Q: The target is a DUF1149 family protein.

Target sequence: MDFEKQTPVTVQSFHYDLVDEGVAAKSEVNPGIRKLDVSGDDEHSEEEGSYYDVAVFFDVIPAPAEFEVSGAIHQIVQIKNYHGDGTDISNADWQLLSRPLVEYIETLTYEVTQVTFDKPVNLNFKAEF

Starting minibinder sequence: GGSSSDALNKLLTITPDKKTGIVRITVRDKKGDEIMVFLFNVDNNPEIKELLKILGIPDGDESATKTLAEIKELIKDKDFKNLKDILDIIQ

A: All structures and binding outcomes here are computed predictions, not measurements.

Q: The first round swaps the binder's I89 for tyrosine. Gain, loss or no change from I89Y?

A: A large predicted gain. In helix 4, I89 rests against the target's F57. Tyrosine keeps that contact and adds a hydrogen bond to the target's D53, so a ring with a polar tip seems to suit this mixed patch. The binder's K81 also gains a hydrogen bond to the target's S70. This variant becomes the parent, the design that further swaps build on.

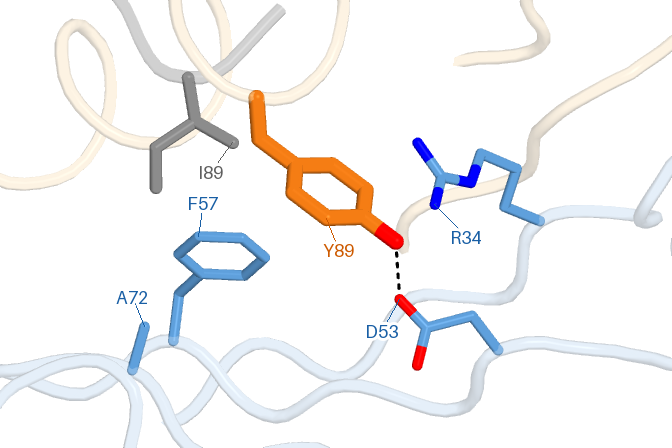
I89Y beside target residues R34, D53, F57 and A72, with the old side chain gray, the new one orange and the target's residues blue. The close-ups each come from a single predicted structure, whose polar contacts are dashed; some don't hold up in repeat predictions, and the text doesn't count them.

Q: If the V37Q variant were built, would it bind better than the parent?

A: Probably not; they are predicted to be about even. In strand 3, V37 makes a backbone hydrogen bond with the target's I33 and touches its G86, T87 and W94. Glutamine preserves all this and also leans on I33, to no clear benefit. Valine stays.

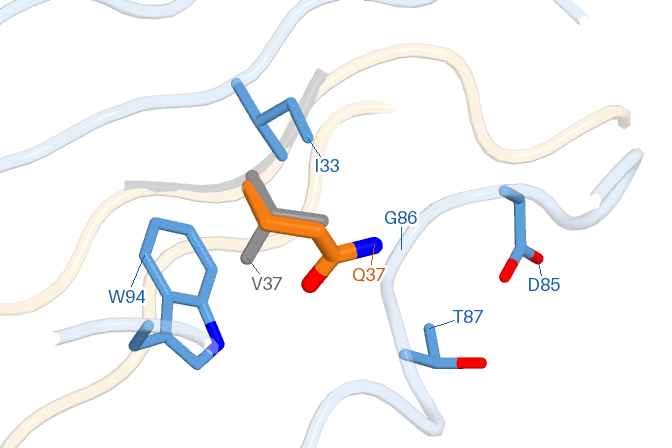
V37Q among target residues I33, D85, G86, T87 and W94.

Q: Does N45Y reduce the binder's affinity?

A: Yes, predicted affinity falls sharply. The loop residue N45 lies against the target's E28 and hydrogen-bonds to its N30. Tyrosine retains the E28 contact but loses the bond, which suggests that the short amide is what fits here. A like-charge pairing of the binder's E47 with the target's D59 also disappears, without rescuing the swap.

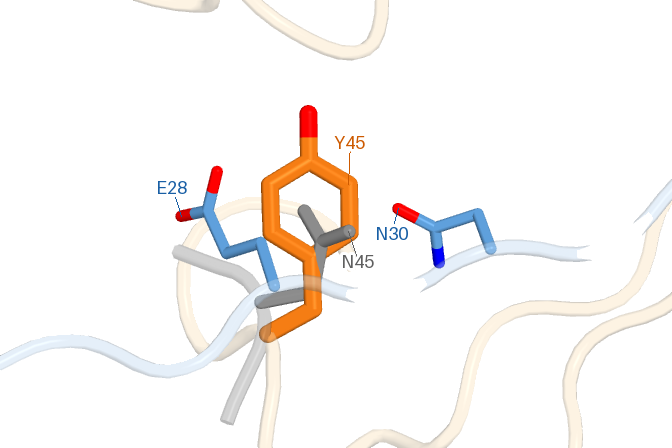
N45Y with the target's E28 and N30.

Q: Give a verdict on I22V: tighter, looser or the same?

A: About the same, as modelled. I22, in strand 2, touches F129 in a target loop, and so does the smaller valine. The extra carbon appears to matter little, and the parent is unchanged.

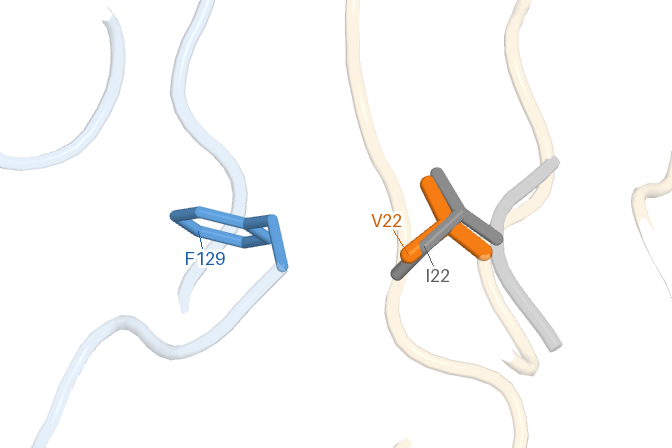
I22V next to the target's F129.

Q: How would you rate F40Y as a change to binding?

A: Very harmful, by the prediction. F40 in strand 3 sits against the target's N30, as does tyrosine, so the contacts don't explain the drop. The added hydroxyl may be costly to bury without a partner, but that is a guess. Phenylalanine stays.

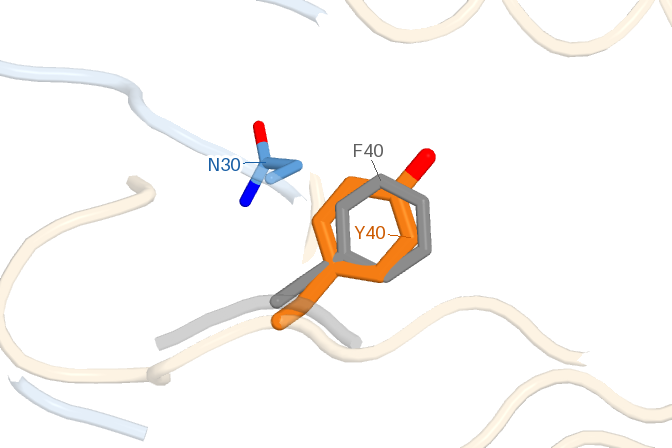
F40Y alongside the target's N30.

Q: Is M36Y a gain, a loss or no change?

A: A large computed loss. M36, also in strand 3, lies along the target's R34. Tyrosine does too, and the binder's Y89 picks up a contact with the target's Q12. Neither accounts for the result, though a rigid ring could fit less easily than a flexible chain. The swap is dropped.

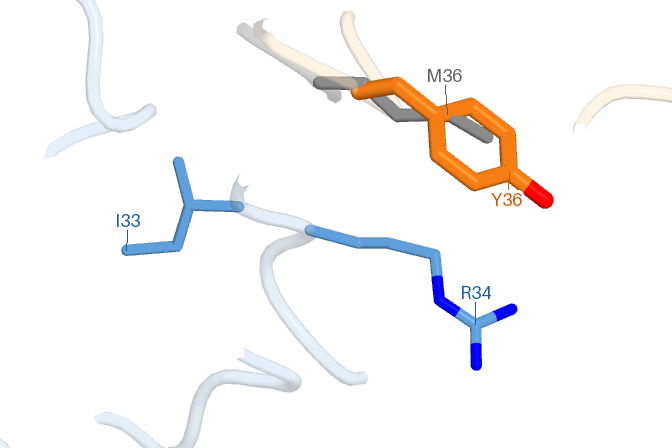
M36Y near the target's I33 and R34.

Q: Suppose V37F were made. Would it beat the parent?

A: Probably not; it is predicted to fall far short. Valine fits against the target's G86, T87 and W94 while pairing with the backbone of I33. With phenylalanine, the binder cannot be placed reliably on the target, so there are no new contacts to read. The ring may simply be too bulky.

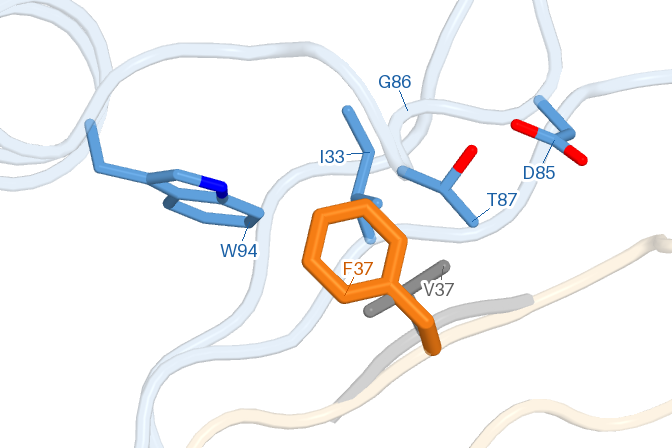
The site of V37F, with target residues I33, D85, G86, T87 and W94.

Q: Does N44T lower affinity for the target?

A: No, it raises the predicted affinity. The loop residue N44 only grazes the target's S27 and E28. Threonine settles against S27 and hydrogen-bonds to its backbone, including a link between the main chains. Its branched side chain may favor the extended shape that such pairing needs. Elsewhere, the binder's P46 meets the target's K26, while the binder's N82 loses a hydrogen bond to the target's N30. N44T joins I89Y in the parent.

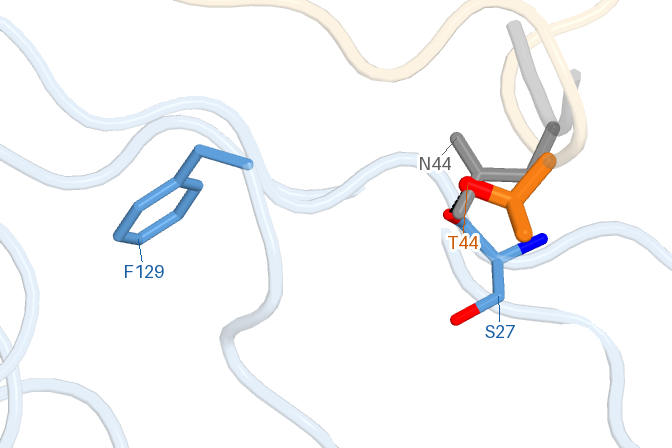
N44T with target residues S27 and F129.

Q: This round puts V37F on the new parent. Tighter, looser or the same?

A: Much looser, in the prediction. Phenylalanine keeps the backbone bond to the target's I33 and touches I33, G86 and T87, but loses valine's contact with W94. The binder's L39, N41 and T44 also lose hydrogen bonds to the target's N30, E128 and S27, respectively, and its K10 comes near the like-charged target R34. Contacts gained by the binder's N82 and Y89 don't compensate. The ring plausibly pushes the binder out of position, and valine stays.

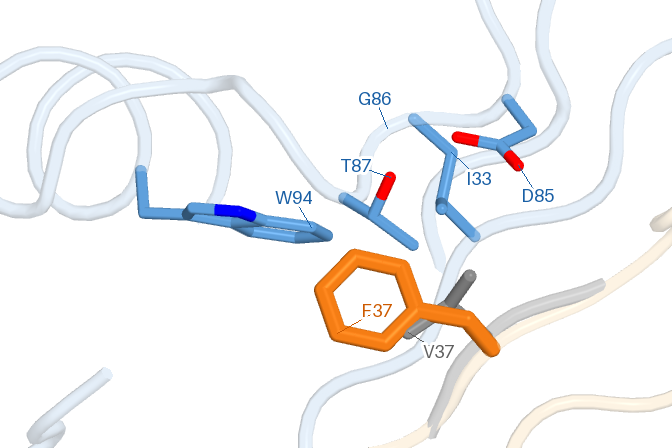
V37F amid the target's I33, D85, G86, T87 and W94.

Q: Rate E34V for its effect on binding.

A: Beneficial, as computed. The binder's loop residue E34 sits against the target's D85, putting negative charges side by side. Valine still touches D85 and also reaches the target's T87. Relief of repulsion and the added packing may both contribute. E34V is carried forward.

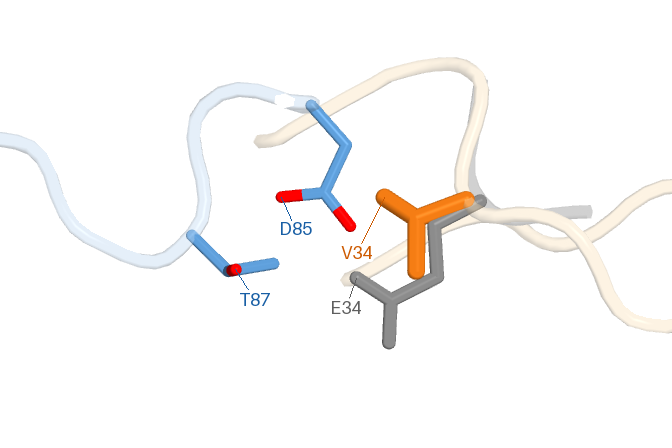
E34V beside the target's D85 and T87.

Q: Gain, loss or no change from P46D?

A: No real change is predicted. P46, in helix 2, contacts the target's K26 and E28, whereas aspartate only brushes E28. The binder's T44 loses its backbone pairing and packing with the target's S27, and its E47 loses a backbone hydrogen bond to E28. The contacts don't explain why this costs so little. The parent keeps proline.

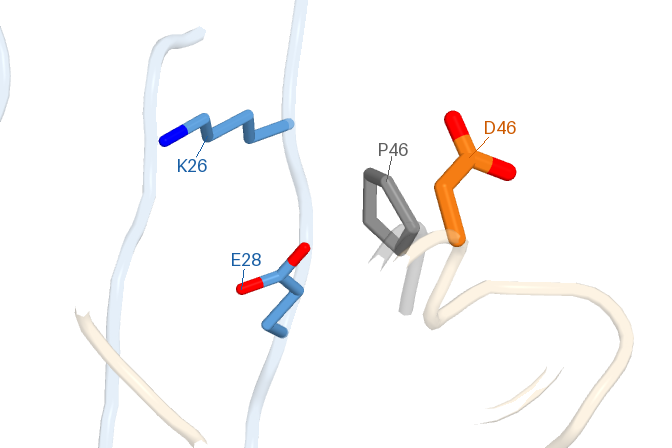
P46D with the target's K26 and E28.

Q: Would an E47R variant outdo the parent?

A: Probably not; the predictions are about level. E47 in helix 2 rests on the target's E28 and makes a backbone hydrogen bond with it, but its charge is close to both that residue and the target's D59. Arginine removes the repulsion yet hardly reaches E28, and the binder loses the T44 backbone pairing and P46 packing. These effects may cancel, and the swap is not kept.

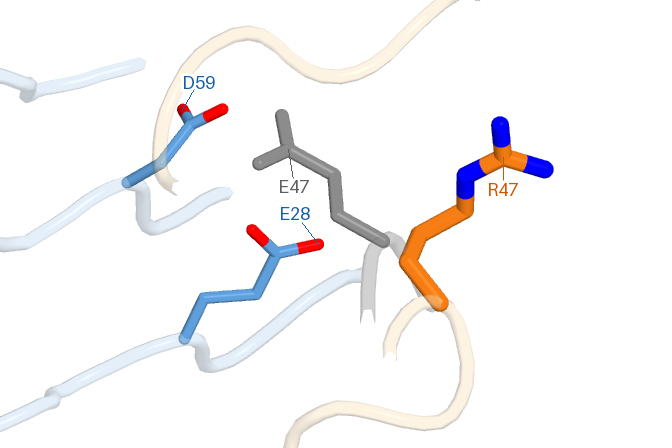
E47R near target residues E28 and D59.

Q: Does I86V weaken binding?

A: No, expected affinity stays about where it is. Isoleucine and valine both reach the target's F57 from helix 4, so the smaller hydrophobic group seems sufficient. The backbone bond between the binder's T44 and the target's S27 is again lost without evident cost. The parent stands.

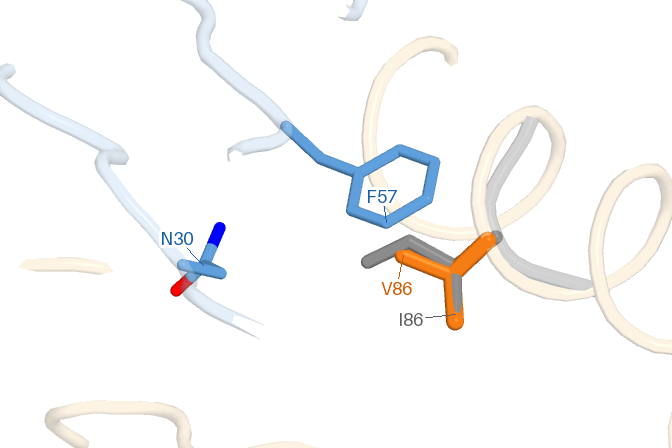
I86V with target residues N30 and F57.

Q: What is the verdict on N41L: tighter, looser or the same?

A: Much the same, as predicted. N41 in strand 3 touches the target's E128 and hydrogen-bonds to its backbone. Leucine, similar in size but nonpolar, keeps only the packing. That bond may be worth little more than one to water. Asparagine remains.

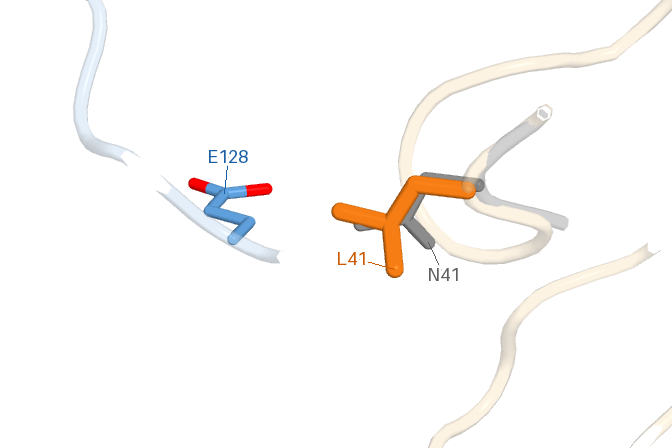
N41L next to the target's E128.

Q: How does I35R rate?

A: Neutral, going by the prediction. I35 in strand 3 only skims the target's I33, R34 and K35. Arginine hydrogen-bonds to the backbone of K35, extends the main-chain pairing there and forms a salt bridge with the target's D37. The cost of ordering a long side chain and stripping its water may offset these gains. The swap is not adopted.

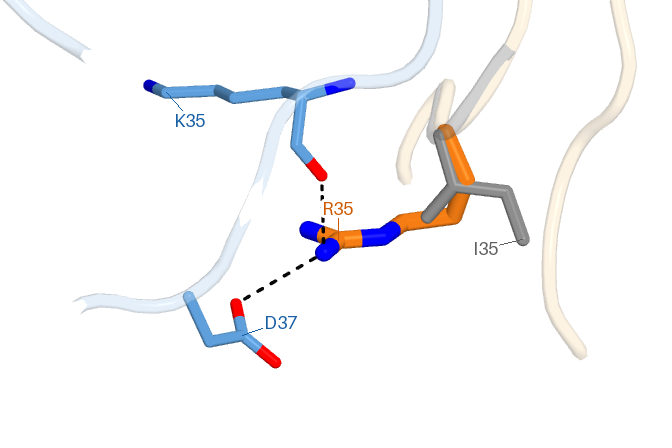
I35R alongside the target's K35 and D37.

Q: Does V34N bring a gain, a loss or no change?

A: Essentially no computed change. Like valine, asparagine touches the target's D85 and T87 from this loop, and it adds a hydrogen bond to D85. Since polar and nonpolar residues fare alike, the benefit over glutamate probably owes more to removing the charge than to hydrophobicity. The parent keeps valine.

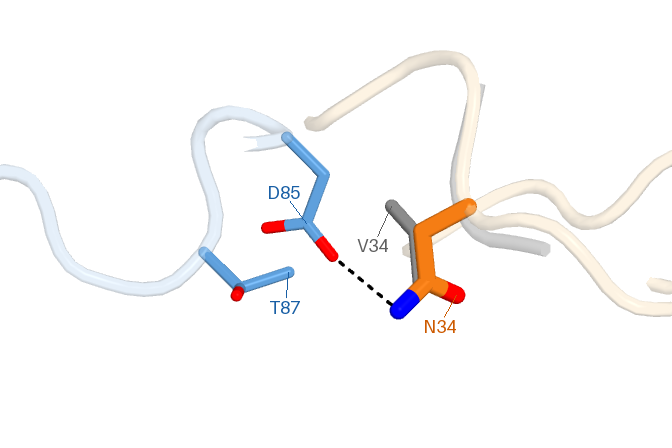
V34N with the target's D85 and T87.

Q: If M36E were built, would it bind more tightly than the parent?

A: Probably not; they are modelled as roughly equal. Glutamate keeps methionine's contact with the target's R34 and adds a salt bridge to it, though such pairs often yield little when water competes. The binder's Y89 gains a backbone hydrogen bond with R34, while its E47 loses one with the target's E28. Methionine stays.

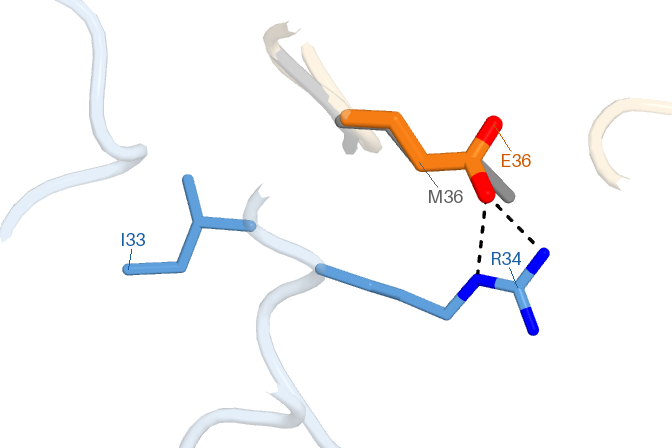
M36E beside target residues I33 and R34.

Q: Which design comes out best overall?

A: The one carrying I89Y, N44T and E34V. It is predicted to bind far better than the start, and its interface is modelled with confidence.

Final sequence: GGSSSDALNKLLTITPDKKTGIVRITVRDKKGDVIMVFLFNVDTNPEIKELLKILGIPDGDESATKTLAEIKELIKDKDFKNLKDILDYIQ

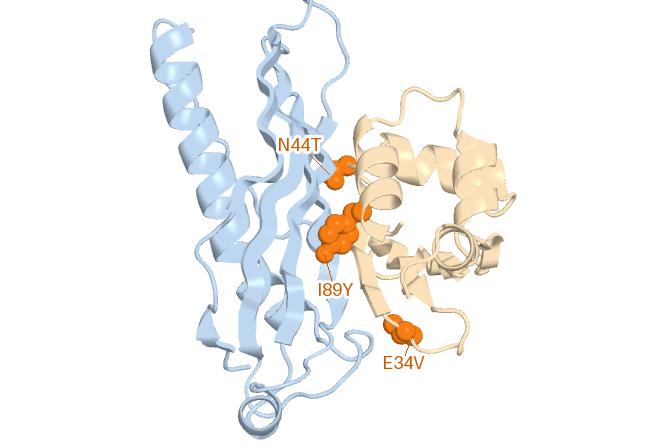
The final complex, with the target pale blue, the binder pale orange and the side chains from E34V, N44T and I89Y as orange spheres.

Q: So what does this target want from a binder?

A: The predictions favor a binder strand that pairs with the target's backbone, through V37 to the target's I33 and L39 to its P31, with both side chains against the target's W94. Binder position 37 takes valine or glutamine, while phenylalanine does badly on both parents. Position 36 suits a flexible chain, methionine or glutamate, along the target's R34.

A second patch centers on the target's F57, surrounded by the binder's F38 and helix 4. There the predictions favor tyrosine at binder position 89, reaching the target's D53, and accept isoleucine or valine at 86. In the binder's loops, they favor threonine at 44 against the target's S27, asparagine at 45 bonded to its N30, and an uncharged residue at 34 beside its D85.

The swaps to avoid are tyrosine at binder positions 36, 40 and 45, and phenylalanine at 37. Extra polar contacts are no guarantee either: new salt bridges from positions 35 and 36 leave predicted binding about where it is.